Sequence changes in a nanobody against a Clostridium perfringens C40 peptidase

The target is a C40 family peptidase from Clostridium perfringens.

Target sequence: MGRPYVFGATGPDSFDCSGFTSYVYRNAVGREITRTTYTQINQGRPVSRDQLQPGDLVFTNGVGHVGIYVGGGNMIHAARPGVGVIVGPIYNFSSARRIL

Starting nanobody, numbered sequentially along the chain: QVQLVESGGGLVQAGGSLRLSCVVSGSIFSRSILGWYRQAPGKQRELVAAIFINGNIIYVDSVKGRFTISKDNAKKTVYLQMNSLKPEDTADYFCNLFNLLGRFAFVWGQGTQVTVSS

Predicted structure:
């Protein structure tokens, strides 16, 4: 099983959720964002669920988890130990932030 | 519009090899994250490997050392060389183009089935 979720990990060998979002922004667009969900939830500007656009950071379970919205109600995220990086529906939406 | 067309899937015995190819139409190939995902029945589509615009590559742990992602910008083609295949690698494999620069794109191919028999 791919096991890329490790708490505190920022890639490329393994990630936690906010490490994955940080890696994508740095390596895809050259944009540094902060390291943890607790700090990423304050970056950029707030976005309501009905205003989500691809690229937005999506927070679930309060500040417990973060992914990147990719459209169609889906996000890409490092889900949890034993699961890895997946694309799937947003669950337990809490908030969103637009960086770009 | 961007279209992705996968090829190279099929039936192979455990220990064997396959090379997947994905031809991408459109000008944004060189400015995009290119990836291979897979989906087994009843599971979510999971990342297998991705190559980022800056050349950095990630792999899921279960394929490290066995699979290699590469690309050819001139042919607008991304490859997945799959060696030492295991029955657990059986899935539909999907090429993905992910672009966060300029106009957003998150595009899938139709998929190509890989079946690994024991």
């Amino acid at each position: 099983m791919g096991r890329p979720y490790v708490f505190g990990a920022t890639g490329p060998d393994s990630f936690d959720c906010s490490g994955f979002t940080s890696y994508v922004y740095r390596n895809a667009v050259g944009r540094e964002i902060t390291r943890t969900t607790y700090t990423q939830i304050n970056q950029g500007r707030p976005v309501s669920r009905d205003q989500l656009q691809p690229g937005d950071l999506v927070f679930t379970n309060g500040v417990g988890h973060v992914g990147i919205y990719v459209g169609g109600g889906n996000m890409i995220h490092a889900a949890r130990p034993g699961v890895g990086v997946i694309v799937g529906p947003i669950y337990n939406f809490s908030s969103a932030r637009r960086i770009l | 519009q961007v279209q992705l067309v996968e090829s190279g899937g099929g039936l192979v015995q455990a220990g064997g090899s396959l090379r997947l190819s994905c031809v991408v139409s459109g000008s944004i190939f060189s400015r995009s994250i290119l990836g291979w995902y897979r989906q087994a029945p009843g599971k979510q589509r999971e990342l297998v490997a991705a190559i980022f615009i800056n050349g950095n590559i990630i792999y899921v742990d279960s394929v490290k050392g066995r699979f290699t992602i590469s690309k050819d910008n001139a042919k607008k083609t991304v490859y997945l060389q799959m060696n030492s295949l295991k029955p657990e690698d059986t899935a539909d494999y999907f090429c993905n183009l992910f672009n966060l620069l300029g106009r957003f794109a998150f595009v899938w191919g139709q998929g190509t089935q890989v079946t690994v028999s024991s």

Every structure and every change in binding described here is predicted, not measured.

Variant F98V/L101F shows a large loss in predicted affinity against the parent sequence, meaning the best design so far, here the starting one. In the parent, these CDR3 residues rest on target valines, F98 on V70 and L101 on V29. The variant has no reliable binding pose. Valine may leave a gap, or the new ring may crowd V29, but the two effects can't be separated.

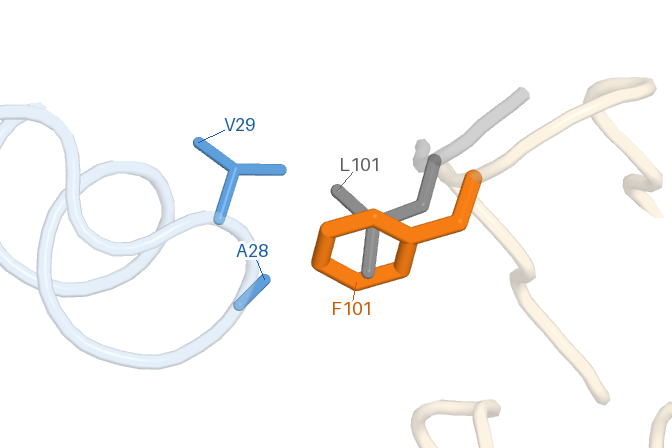
L101F overlaid on the parent pose near target A28 and V29, with the old side chain gray, the new one orange and target residues blue. The close-ups each come from a single predicted structure, whose polar contacts are dashed; the text follows the consensus of the predictions, so the two can differ.

The predicted effect of I58R/F106R on binding is strongly negative. I58 in CDR2 lies against target P12, F15 and Y23, while F106 in CDR3 covers target V70 and V87. No convincing complex forms with the arginines, plausibly because burying charge on these nonpolar patches is costly.

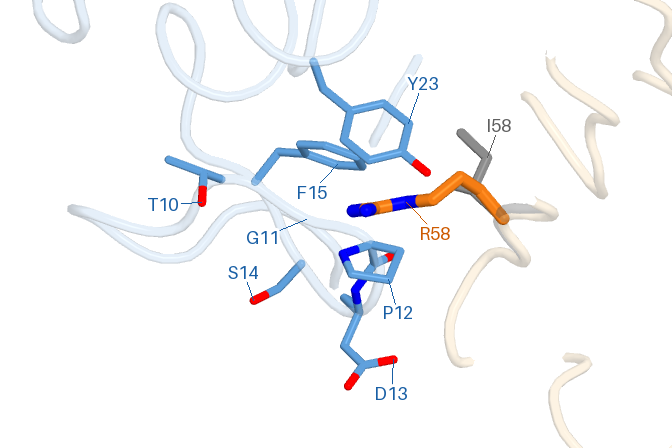
I58R overlaid on the parent pose near target P12, D13, F15 and Y23.

Compared with the parent sequence, I58L is predicted to bind about equally well. Leucine reaches the same target residues, P12, F15 and Y23, so this patch seems to accept different branching at the same size. The parent stays.

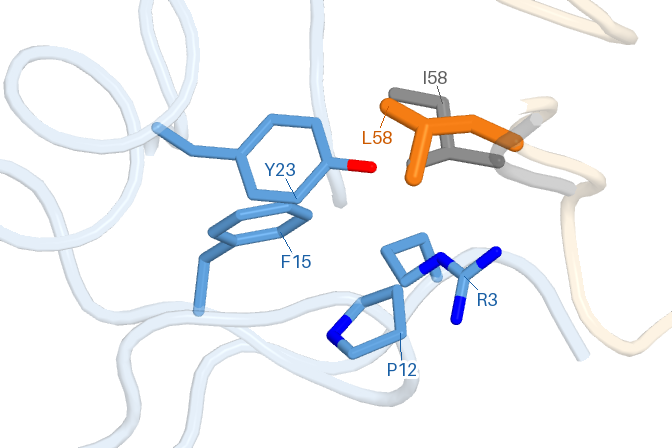
I58L with target R3, P12, F15 and Y23.

Variant L101S/F106M shows a gain in predicted affinity and becomes the parent sequence. M106 keeps the contacts with target V70 and V87, adds I76, and forms a backbone-to-backbone hydrogen bond with V70. A flexible side chain may let the two backbones approach more closely. S101 only grazes target V29, where leucine was packed. Elsewhere, binder I58 loses target F15, binder F104 loosens from target P54 and V70, and binder R103 nears the like-charged target R98. This design alone can't assign credit to either change.

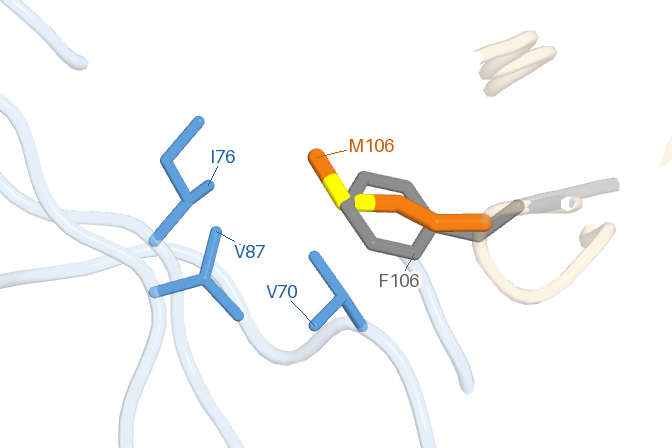
F106M with target V70, I76 and V87.

The effect of F52N/F104G on modelled binding is strongly negative. F52 in CDR2 sits on a target helix, touching Y23, V24, N27 and A28, whereas F104 in CDR3 now just brushes target P54. The variant can't be placed reliably. Losing the F52 ring is the likelier cause, though glycine could also loosen CDR3.

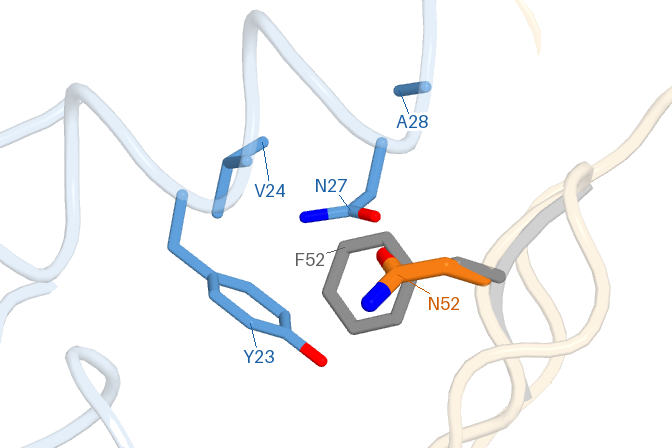
F52N overlaid on the parent pose near target Y23, V24, N27 and A28.

Against the parent sequence, Y59R/R103I is predicted to bind worse. Position 59 in CDR2 has no stable contact before or after. R103 in CDR3 hydrogen bonds to target Q53 and the backbone of target L100, and isoleucine does neither. Those bonds may outweigh any repulsion from target R98. CDR2 contacts also shift, with gains at target Y23 and N27 and a loss at A28.

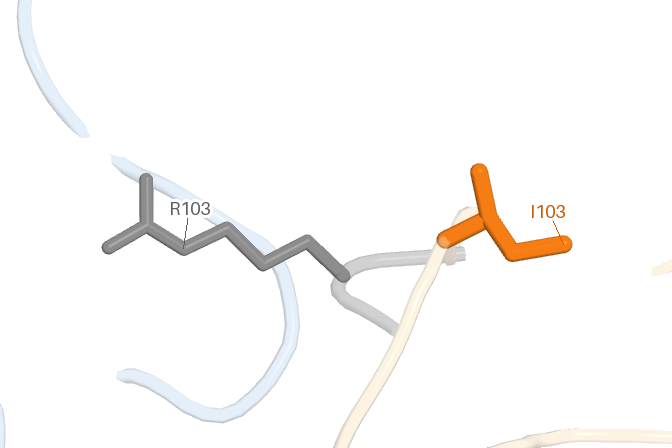
R103I with the parent binder overlaid on the new pose and no target residue near enough to draw.

Variant I53T gives a gain in computed affinity and is carried forward. This CDR2 residue still touches target A28, but now also hydrogen bonds to the backbone of target N27 and A28. Threonine keeps a branched shape while adding a hydroxyl, which probably suits the exposed backbone near the end of the helix.

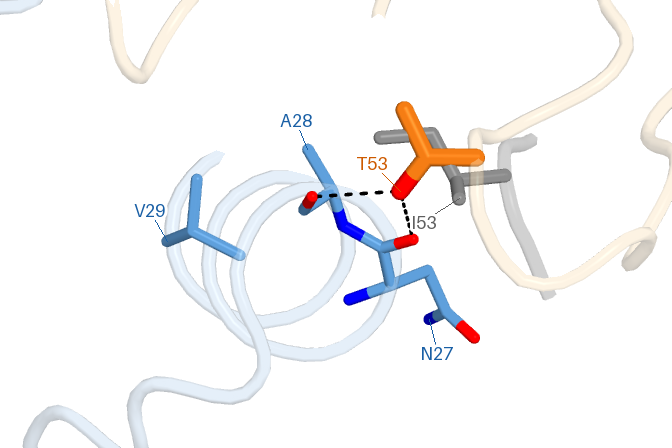
I53T with target N27, A28 and V29.

The predicted effect of M106F on binding is negative. The restored ring touches target V70 and V87 but gives up I76 and the backbone bond to V70. Binder F98 also loses target I68 and V70, and binder F52 loses target A28, although binder F104 regains target P54. This reversal isolates position 106 and supports methionine as a contributor to the earlier gain.

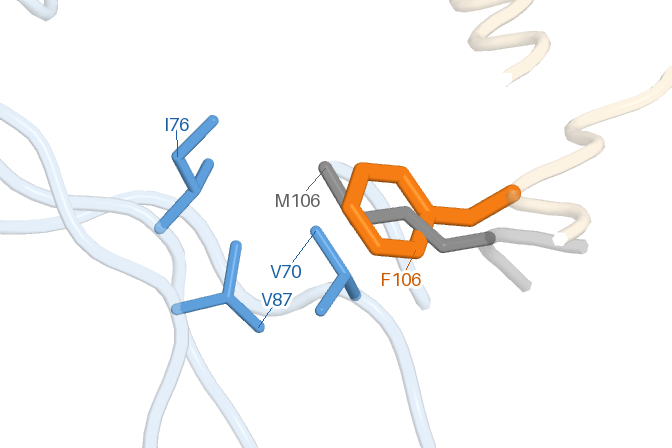
M106F with target V70, I76 and V87.

Relative to the parent sequence, F52R/F104L is expected to bind far worse. No dependable pose emerges. Binder F104 has little contact to lose, so the likelier problem is a charged arginine replacing the ring that covers target Y23, V24, N27 and A28.

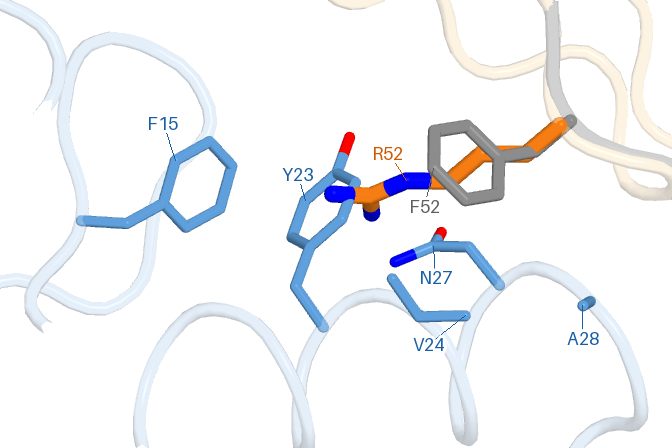
F52R overlaid on the parent pose near target F15, Y23, V24, N27 and A28.

Variant F52E/A105Y shows a large loss in predicted affinity, and its placement is uncertain. Glutamate brings the opposite charge to the same helix face. A105 in CDR3 lightly touches target P54, V70 and G71, where tyrosine may not fit, so either change could be responsible.

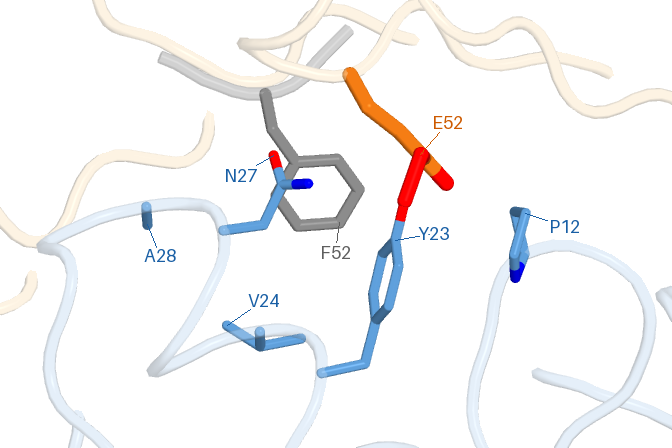
F52E with target P12, Y23, V24, N27 and A28.

The effect of I33L/R103Q on computed binding is strongly negative. I33 in CDR1 rests on target A28, and leucine fails to hold that contact. Glutamine at binder position 103 loses arginine's hydrogen bonds to target Q53 and L100, along with its packing on target R98 and L100. Glutamine can hydrogen bond but may be too short here. Both changes remove contacts, so neither takes the blame alone.

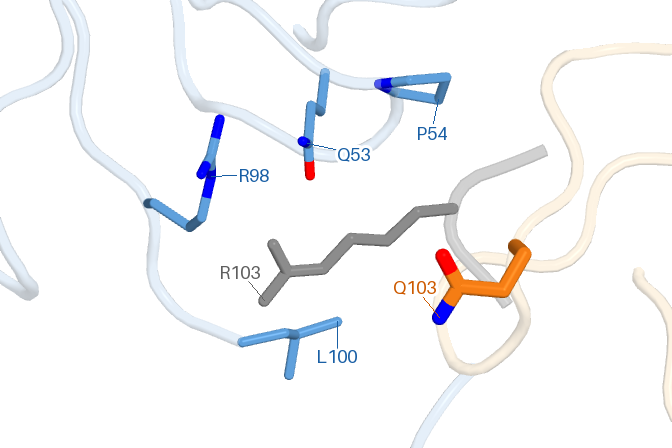
R103Q with target Q53, P54, R98 and L100.

Compared with the parent sequence, F52I is predicted to bind far worse. This single change leaves no trustworthy pose. Hydrophobicity alone therefore seems insufficient on target Y23, V24, N27 and A28, where a broad, flat ring probably covers surface that isoleucine can't.

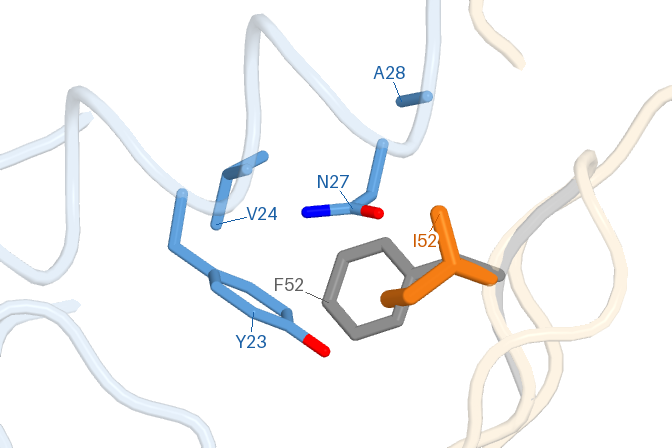
F52I overlaid on the parent pose near target Y23, V24, N27 and A28.

Variant N56Y/R103M shows a large drop in modelled affinity. In the parent, N56 in CDR2 hydrogen bonds to target N27, and R103 to target Q53 and L100. Tyrosine is much bulkier than asparagine, and methionine is long but lacks arginine's donor groups. Both polar attachments may be disrupted, though there is no settled pose to confirm it.

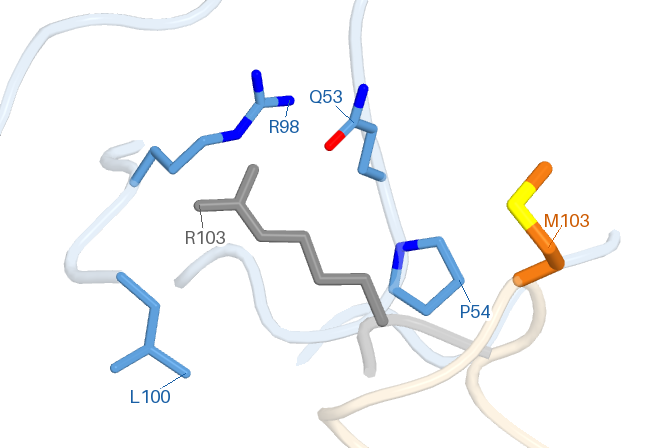
R103M overlaid on the parent pose near target Q53, P54, R98 and L100.

The predicted effect of F98N on binding is strongly negative. Binder F98 lies against target I68 and V70, and with asparagine the complex is no longer well defined. A small polar amide is presumably a poor partner for these nonpolar strand residues. The result also suggests that F98V could have hurt the first design.

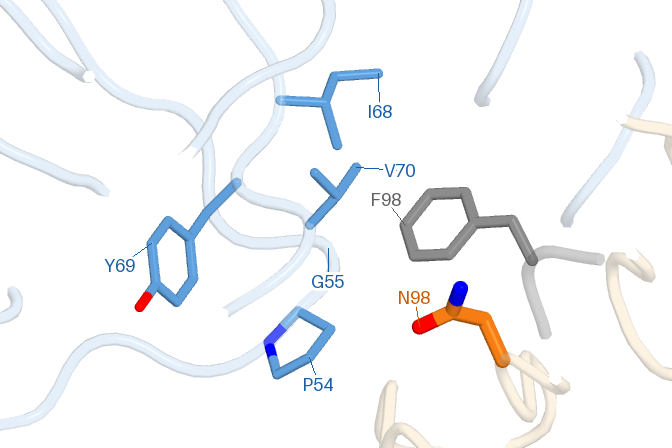
F98N with target P54, G55, I68, Y69 and V70.

Against the parent sequence, I33R is expected to bind far worse. Binder I33 meets the small methyl group of target A28, and the variant finds no clear pose. A long, charged side chain probably lacks both room and a partner there.

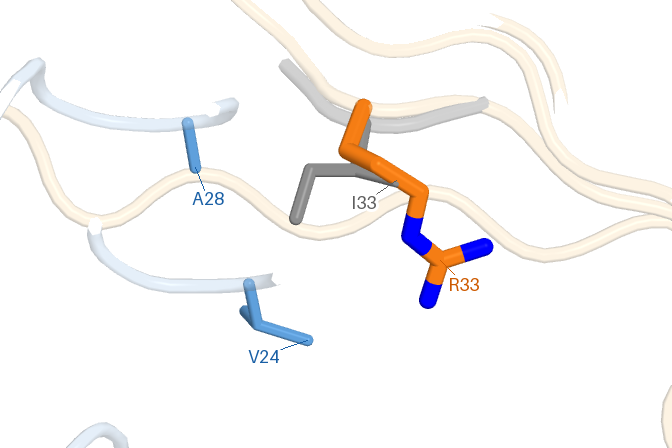
I33R overlaid on the parent pose near target V24 and A28.

Variant F52L/I58W shows a large loss in computed affinity. It removes the ring from the target helix and puts a much larger residue against target P12, F15 and Y23. Both binder positions touch Y23 in the parent, but extra bulk at one apparently doesn't make up for less at the other. The pose is too uncertain to say more.

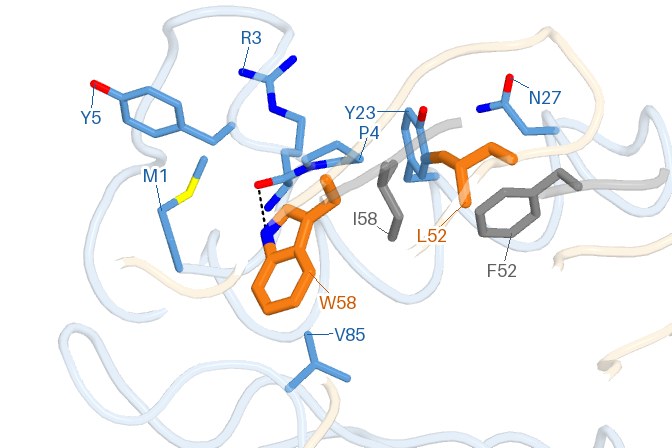
F52L/I58W with target R3, P4, Y5, Y23, N27 and V85.

The effect of I58V/M106D on predicted binding is strongly negative, with no reliable complex. Valine trims the side chain facing target P12, F15 and Y23, while aspartate puts a charge where methionine meets target V70, I76 and V87. Aspartate looks the more damaging, though it isn't tested alone.

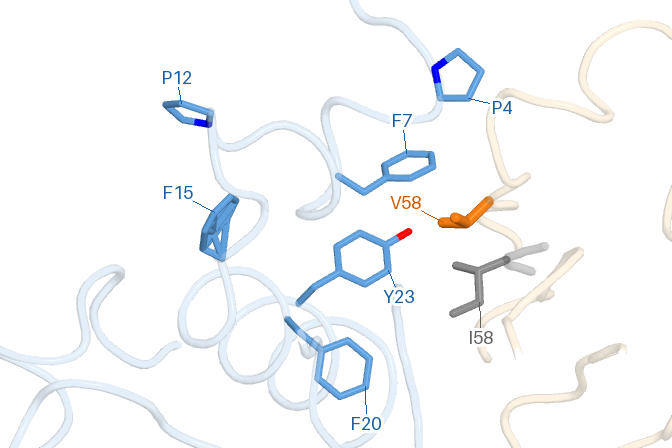
I58V with target P4, F7, P12, F15, F20 and Y23.

Relative to the parent sequence, L100M/F104S is predicted to bind better, and both changes are kept. The binder's L100 in CDR3 touches target Y25, A28, V29 and G55. Methionine keeps Y25 and V29 and trades the others for V24 and the target's own L100, perhaps because an unbranched chain fits more easily beside the helix. S104 skims target P54 just as phenylalanine does, so that ring appears dispensable. Binder V60 also picks up target R3. Either change could supply the gain.

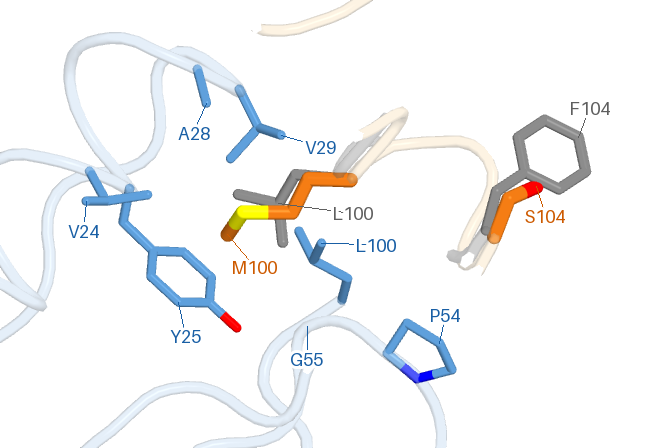
L100M/F104S with target V24, Y25, A28, V29, P54, G55 and L100.

Variant Y59W shows essentially no change in predicted affinity and isn't kept. In the parent, binder Y59 now makes a backbone hydrogen bond to target R3, whereas tryptophan only brushes target Y5. Framework V60 and S62 lose contacts with target R3 and M1 respectively, but binder K64 is no longer close to the like-charged R3, so the effects may cancel.

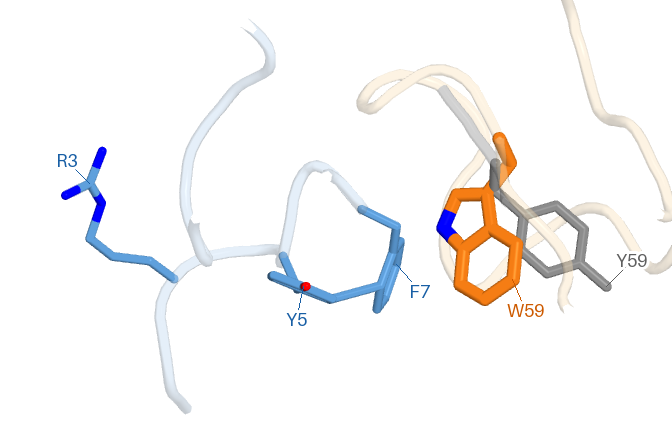
Y59W with target R3, Y5 and F7.

The best design overall is I53T/L100M/L101S/F104S/F106M, which has a confidently modelled interface and is predicted to bind far better than the start.

Final sequence: QVQLVESGGGLVQAGGSLRLSCVVSGSIFSRSILGWYRQAPGKQRELVAAIFTNGNIIYVDSVKGRFTISKDNAKKTVYLQMNSLKPEDTADYFCNLFNMSGRSAMVWGQGTQVTVSS

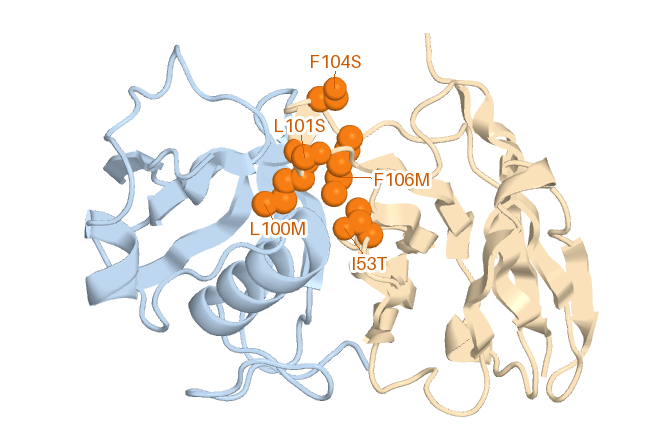
The final complex, with the target pale blue, the binder pale orange and side chains that differ from the start as orange spheres.

The predictions favor a binder that covers both the target helix at Y23 to V29 and the nonpolar strand surface at I68, V70, I76 and V87. On the helix, that means aromatic F52, flanked by aliphatic I33 and isoleucine or leucine at 58, with M100 in the best combination. T53, N54 and N56 supply hydrogen bonds around target N27. On the strands, the predictions favor a ring at 98 and flexible methionine at 106, while framework R45 and L47 pair their backbones with target V87 and V85. Binder R103 appears to need arginine's reach and donors, and in the final model it also forms a salt bridge with target D56.

Binder positions 101 and 104 accept serine in the combinations tried, and 59 accepts tryptophan. The changes to avoid, by these predictions, are removing the ring at 52 or 98, replacing I33 or R103, and putting charge on the nonpolar contacts at 33, 52, 58 or 106. The evidence on R103, and on charge at 58 and 106, comes only from paired changes.